# Reading a nanobody interface on Sle1_080, one trial at a time

Target, the Sle1_080 protein from Streptomyces (possibly one domain of it): MAGAPAEARREELCAWLTANNIRPKDVPLDADLYLAPHPDGTVHIHYEAFHLTADGHRHLDERGEKAAIERRSTPLLVDPPDWWEPYRKPTRQQLLDVIGKIRALHKPQPDGSGFPDSNHCGTCSQDGGDGYQYLVPWPCPTIRIIENEVNP
Starting binder, a nanobody: QVQLVESGGGLVQPGGSLRLSCAASGFISGGYTMGWYRQAPGKQRELVARFSPRGGTEYADSVKGRFTISGDNAKNTVYLQMNSLKPEDTAVYYCNAEDGSLFARPDDDDYWGQGTQVTVSS

## The site and the starting contacts

Every structure and binding effect described here is a computed estimate that only experiments could confirm. Residues are numbered sequentially along each chain shown, not by an antibody scheme.

The site on the target combines helix and loop surfaces. In the starting model, the binder's CDR3 does much of the work. Asp99 forms a salt bridge with target Arg58, Gly100 and Leu102 make backbone hydrogen bonds to target Leu29 and Val27, and the Leu102 side chain rests against both of those residues. In CDR1, the backbone of Gly31 bonds to Arg58. In CDR2, Pro53 shares a backbone hydrogen bond with target Ala67, and Arg54 pairs with target Glu48.

## CDR1 and CDR3 around target Arg58

Trial 1. What happens if the starting design takes three swaps: Ser29 to Leu in CDR1, with Asp99 to Glu and Arg105 to Leu in CDR3?

Prediction: the variant scores below the starting design, which stays the best design so far. Ser29 only grazes target Arg58 and His59, and Arg105 only brushes Glu11, while Asp99 holds the salt bridge with Arg58. The variant has no dependable modelled placement, so its new contacts cannot be read. Glu99 keeps the negative charge but is longer, which may upset the pairing; the other two swaps could also contribute.

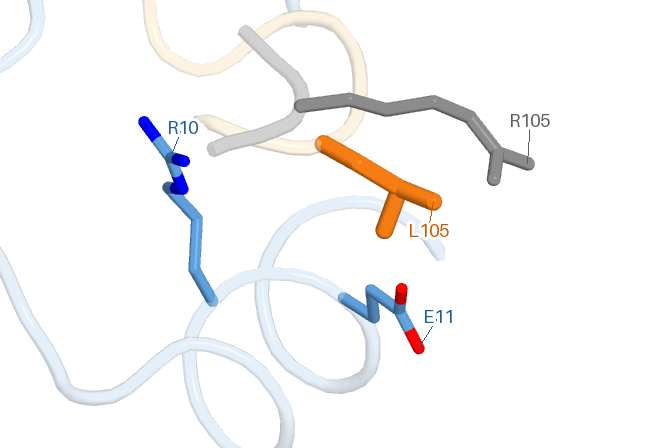
Arg105 to Leu, with the old side chain gray, the new one orange, and target residues Arg10 and Glu11 blue. The close-ups each come from a single predicted structure, whose polar contacts are dashed; the text follows the consensus of the predictions, so the two can differ.

Trial 2. What do Gly31 to Lys in CDR1 and Asp99 to Lys in CDR3 do together?

Prediction: the pair is predicted to diminish binding greatly, and neither swap is kept. Gly31 offers a backbone hydrogen bond to Arg58 and Asp99 a salt bridge to the same residue; neither can be confirmed in the variant, whose pose is unreliable. The likely problem is charge, since both new lysines are positive, like Arg58.

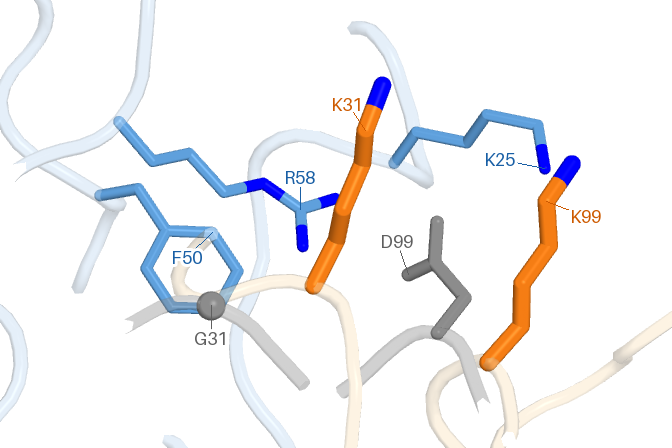
Gly31 to Lys and Asp99 to Lys, laid onto the earlier design's pose, near target Lys25, Phe50 and Arg58.

Trial 3. Staying in CDR1, what do Gly30 to Leu and Tyr32 to Arg change?

Prediction: the variant scores level with the best design so far, which is retained. Gly30 lightly touches target Leu60 and Ala67, whereas Leu30 lies against Arg58, His59, Leu60 and Ala67. Residue 32 makes only slight contact with Arg58 before and after. Perhaps the positive charge of Arg32 near Arg58 offsets what Leu30 adds, but the pair cannot settle that.

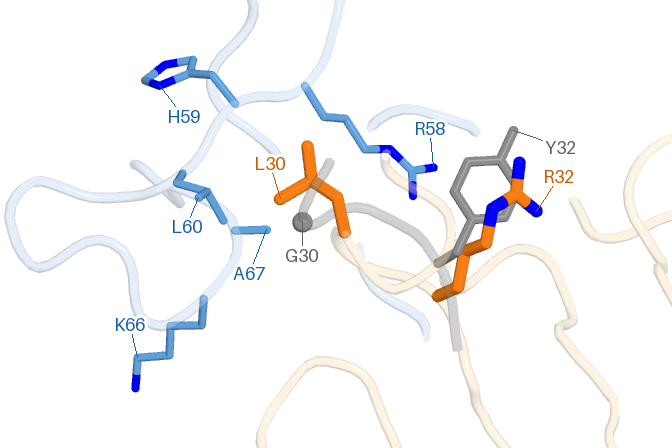
Gly30 to Leu and Tyr32 to Arg, near target Arg58, His59, Leu60, Lys66 and Ala67.

## The CDR3 tip and CDR2

Trial 4. What if Ser29 to Arg in CDR1 joins Asp99 to Ser and Leu102 to Asn in CDR3?

Prediction: this trio is predicted to destabilize the complex strongly, so the best design so far is unchanged. Asp99 loses its charge, and Leu102, which sits against target Val27 and Leu29, becomes polar. No trustworthy pose shows what replaces those contacts. A likely factor is that uncharged Ser99 cannot form the salt bridge with Arg58, though the shares of the three swaps stay unknown.

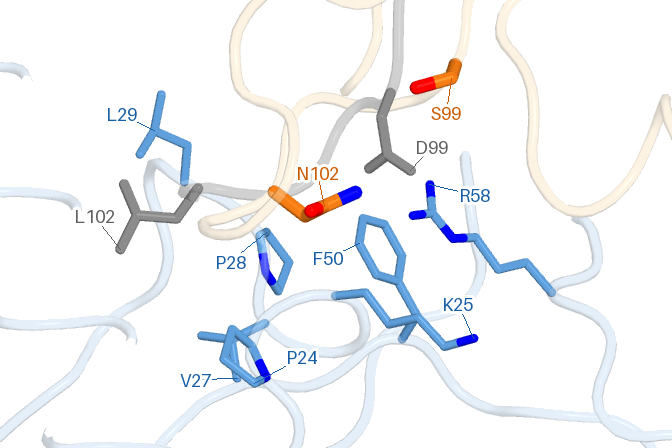
Leu102 to Asn and Asp99 to Ser, near target Pro24, Lys25, Val27, Pro28, Leu29, Phe50 and Arg58.

Trial 5. Asp99 to Ser returns, now with Leu102 to Ile. How does this CDR3 pair fare?

Prediction: it scores below the best design so far, and both swaps are dropped. Ile102 is as greasy as the Leu that touches Val27 and Leu29, while Ser99 again lacks the charge that pairs with Arg58. That makes Ser99 the likelier weak point, but the uncertain pose leaves this an inference.

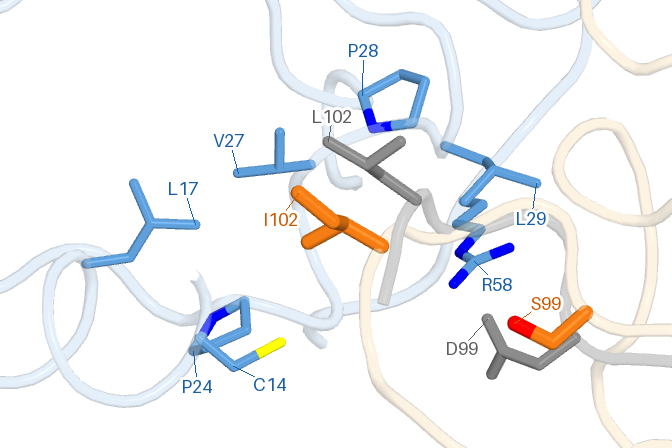
Leu102 to Ile and Asp99 to Ser, near target Cys14, Leu17, Pro24, Val27, Pro28, Leu29 and Arg58.

Trial 6. What follows from Pro53 to Glu in CDR2 with Asp99 to Gln in CDR3?

Prediction: binding is predicted to diminish sharply, and the best design so far stands. Pro53 has its backbone hydrogen bond with Ala67, and Asp99 its salt bridge with Arg58; neither is dependably modelled in the variant. Gln99 is polar but uncharged, so it probably cannot replace the salt bridge. The part played by Glu53 is unclear.

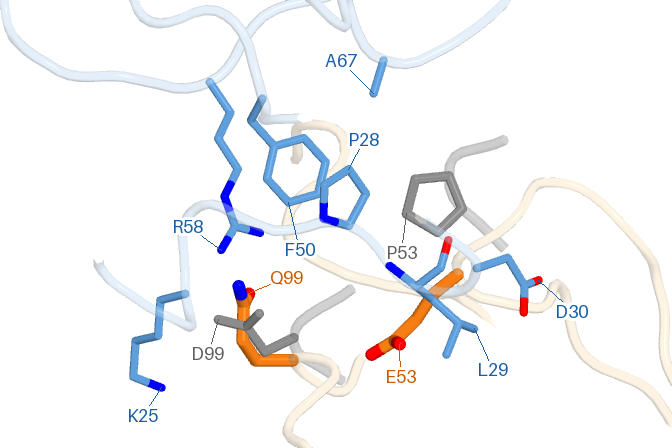
Pro53 to Glu and Asp99 to Gln, laid onto the earlier design's pose, near target Lys25, Pro28, Leu29, Asp30, Phe50, Arg58 and Ala67.

Trial 7. Three swaps span two loops: Arg54 to His in CDR2, with Gly100 to Ala and Leu102 to Thr in CDR3. What is the result?

Prediction: the variant scores far below the best design so far, and none of the three is carried forward. Before the change, Arg54 pairs with Glu48, Gly100 bonds through its backbone to Leu29, and Leu102 covers Val27 and Leu29. Afterwards no pose is firm enough to read. Thr102 is smaller and more polar than Leu, so it probably suits that greasy contact less well.

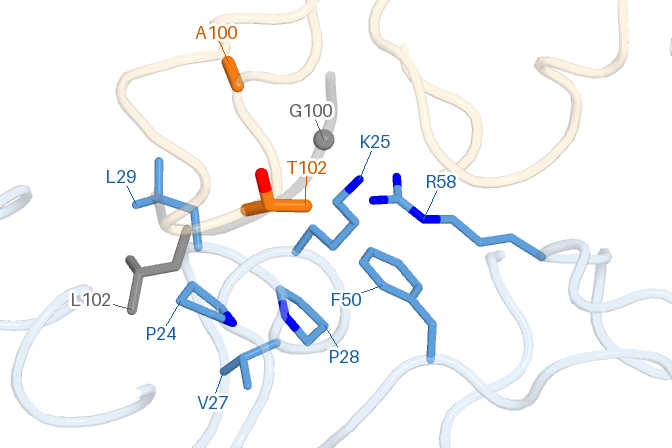
Leu102 to Thr and Gly100 to Ala, near target Pro24, Lys25, Val27, Pro28, Leu29, Phe50 and Arg58.

Trial 8. How does the complex respond to Gly31 to Tyr in CDR1, plus Ser101 to Gln and Leu102 to Phe in CDR3?

Prediction: the complex is predicted to be strongly destabilized, and the earlier residues remain. Gly31 bonds to Arg58 through its backbone, Ser101 sits against target Lys25, and Leu102 meets Val27 and Leu29. The model cannot place the variant securely. All three new side chains are larger, so crowding is a reasonable guess, without showing which one matters most.

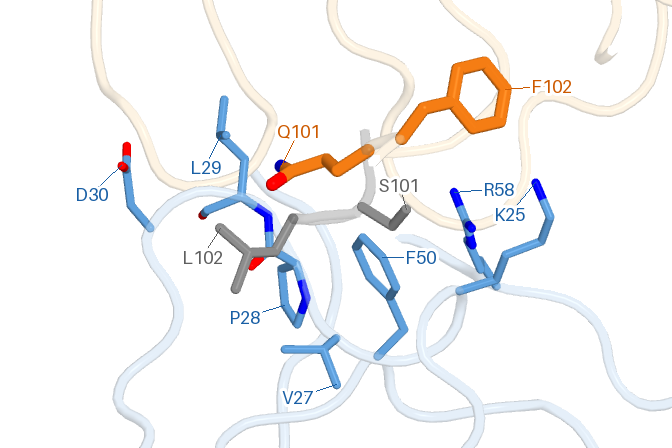
Leu102 to Phe and Ser101 to Gln, laid onto the earlier design's pose, near target Lys25, Val27, Pro28, Leu29, Asp30, Phe50 and Arg58.

Trial 9. What do Pro53 to Leu and Arg54 to His in CDR2 do alongside Leu102 to His in CDR3?

Prediction: a large drop in binding is predicted, so the best design so far does not change. The contacts at stake are Pro53 with Ala67, Arg54 with Glu48, and Leu102 with Val27 and Leu29, and none can be traced in the variant's uncertain pose. His102 is more polar than Leu, a probable mismatch with Val27 and Leu29, though the CDR2 swaps may share the blame.

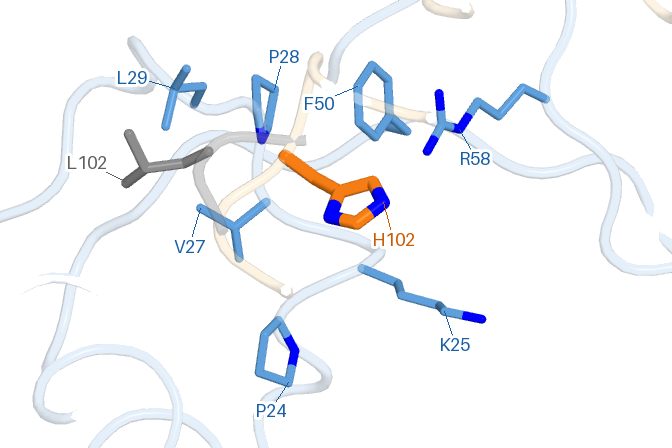
Leu102 to His, near target Pro24, Lys25, Val27, Pro28, Leu29, Phe50 and Arg58.

## CDR3 along the target helices

Trial 10. Gly100 to Ala and Leu102 to Ile have each appeared in other company. What happens when they are paired?

Prediction: the pair scores above the best design so far and replaces it, so Ala100 and Ile102 carry forward. Ala100 keeps the backbone bond to Leu29. Ile102 keeps its backbone bond to Val27 and its contact with Val27 and Leu29, adds a backbone bond to Arg10, and now also touches Leu13, Cys14, Leu17 and Pro24. This greasy side chain probably suits the largely nonpolar surroundings, but the gain belongs to the pair.

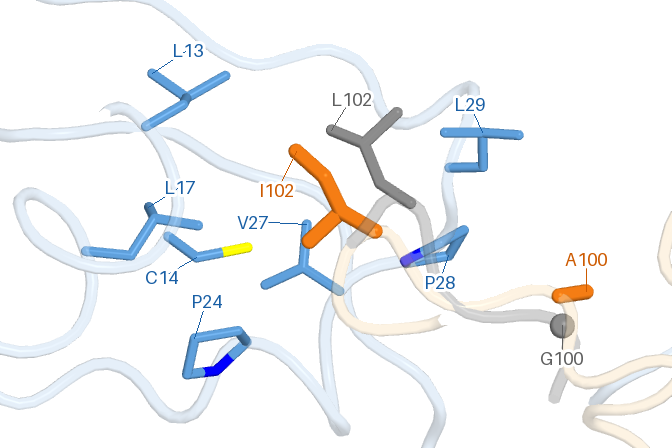
Leu102 to Ile and Gly100 to Ala, near target Leu13, Cys14, Leu17, Pro24, Val27, Pro28 and Leu29.

Trial 11. Working from that design, what do Tyr32 to Leu in CDR1 and Ala100 to Gln in CDR3 do?

Prediction: the variant is predicted to bind far less well, and both swaps are discarded. Tyr32 makes only marginal contact with Arg58, while Ala100 holds the backbone bond to Leu29. With no clear pose, the fate of that bond is unknown. Gln is much bulkier than Ala and may crowd this close approach.

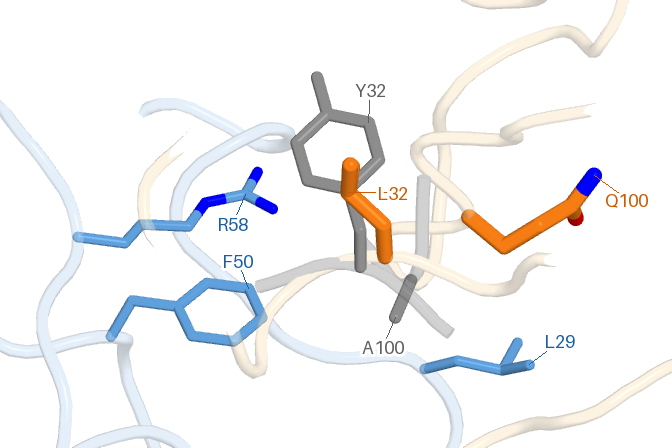
Ala100 to Gln and Tyr32 to Leu, near target Leu29, Phe50 and Arg58.

Trial 12. What do three CDR3 swaps, Glu98 to Arg, Phe103 to Gly and Asp108 to Glu, do as a set?

Prediction: the set is predicted to boost binding and becomes the best design so far, with all three swaps kept. Residues 98 and 108 have no steady target contact before or after. Phe103 lies against Pro24 and Lys25 and bonds to Arg10 through its backbone; Gly103 instead shares a backbone bond with Pro24. Binder Asp109 gains a salt bridge with Lys25, while Arg54 loses a side-chain bond to the backbone of Asp30. Removing the bulky Phe may give Lys25 room to pair with Asp109, but no single swap can claim the gain.

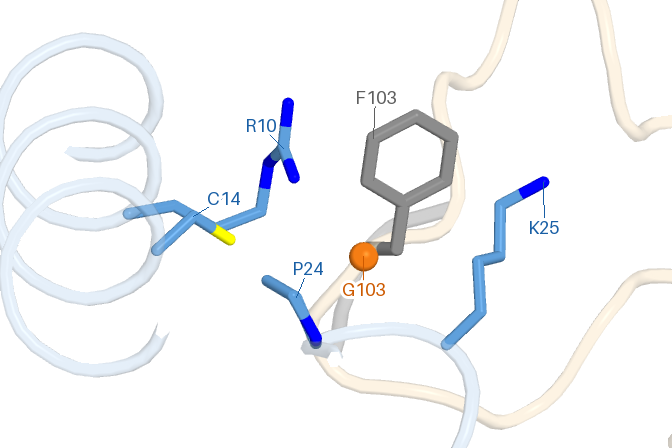
Phe103 to Gly, near target Arg10, Cys14, Pro24 and Lys25.

## CDR1, CDR2 and the edges of the site

Trial 13. What do Gly30 to Ala and Gly31 to Ser do in CDR1?

Prediction: this pair scores above the best design so far and takes its place, so Ala30 and Ser31 stay. Ala30 rests against Lys66 and Ala67. Ser31 keeps the backbone bond to Arg58, adds a side-chain bond to it, and touches Phe50. Neighboring Ile28 now meets Arg58, His59 and Ala67, although Pro53 loses its backbone bond with Ala67. Ser's small polar side chain plausibly suits Arg58, but the two swaps are not separated.

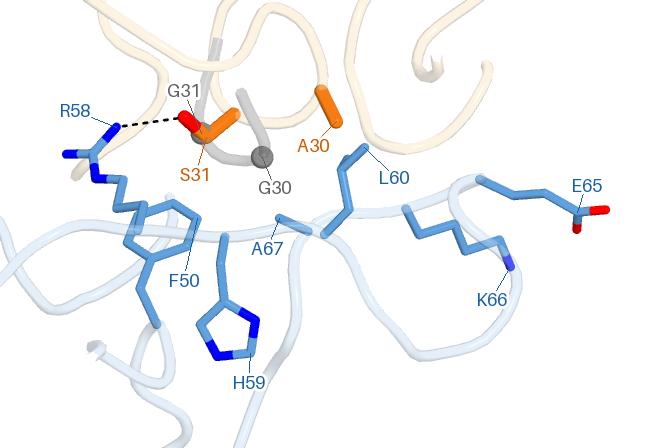
Gly31 to Ser and Gly30 to Ala, near target Phe50, Arg58, His59, Leu60, Glu65, Lys66 and Ala67.

Trial 14. What do Ser52 to Asp and Pro53 to Arg in CDR2 do with Pro106 to Asp in CDR3?

Prediction: the complex is predicted to be much less stable, and the Trial 13 design is retained. Arg53 does form a new salt bridge with target Asp30, and residue 52 has no steady contact either way. Pro106, however, gives up its contact with Glu7 on becoming Asp. Repulsion between two negative charges may contribute there, though the combined trial cannot prove it.

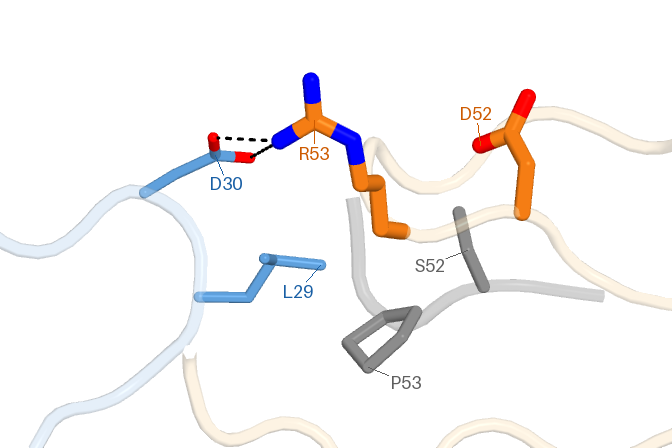
Pro53 to Arg and Ser52 to Asp, with the old binder laid onto the new pose, near target Leu29 and Asp30.

Trial 15. What if Arg54 to Leu in CDR2 is combined with Asp99 to Trp and Ile102 to Asp in CDR3?

Prediction: the variant scores far below the best design so far, and none of its swaps is adopted. Arg54 reaches the backbone of Asp30 with its side chain, Asp99 pairs with Arg58, and Ile102 covers Val27 and Leu29. The new arrangement cannot be modelled with confidence. Asp102 would put a charge beside nonpolar residues, a likely penalty among several possible ones.

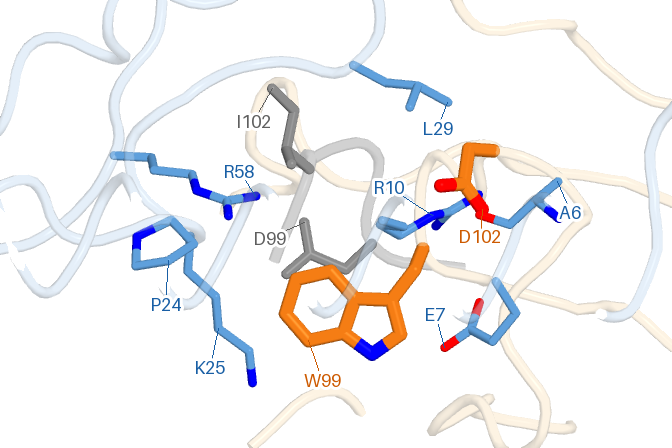
Ile102 to Asp and Asp99 to Trp, laid onto the earlier design's pose, near target Ala6, Glu7, Arg10, Pro24, Lys25, Leu29 and Arg58.

## What this target wants from a binder

The best design overall is the one from Trial 13, predicted to bind far better than the start: QVQLVESGGGLVQPGGSLRLSCAASGFISASYTMGWYRQAPGKQRELVARFSPRGGTEYADSVKGRFTISGDNAKNTVYLQMNSLKPEDTAVYYCNARDASIGARPDEDDYWGQGTQVTVSS

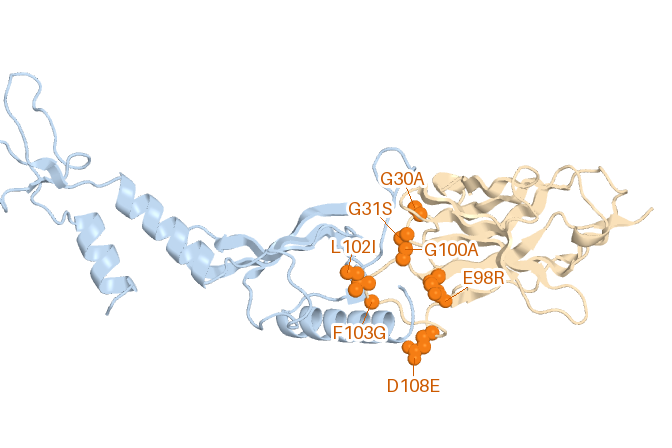
The whole final complex, with the target pale blue, the binder pale orange, and the side chains that differ from the start as orange spheres.

The predictions favor a negative charge facing target Arg58. Asp99 supplies it, and every replacement tried there, even Glu, falls in a losing trial, though always with other swaps. At position 102 they favor a greasy, mid-sized side chain against Val27 and Leu29: Ile sits in the best design, while Asn, Thr, His, Phe and Asp appear only in losing combinations.

Position 100 seems to want a small residue that keeps its backbone close to Leu29; Ala works, and Gln is doubtful. In CDR1, Ala30 and Ser31 do well as a pair, whereas Lys or Tyr at 31 appears only in losing company. Keeping Arg54 near Asp30 also looks prudent, since His and Leu fare badly there, again never alone.

Near Lys25, Gly103 is well tolerated and Asp109 provides a matching charge. Pro106 is worth keeping beside Glu7, where adding a negative charge is a risk. Finally, a new salt bridge is no guarantee: Arg53 gains one in a variant that is still predicted to bind much worse.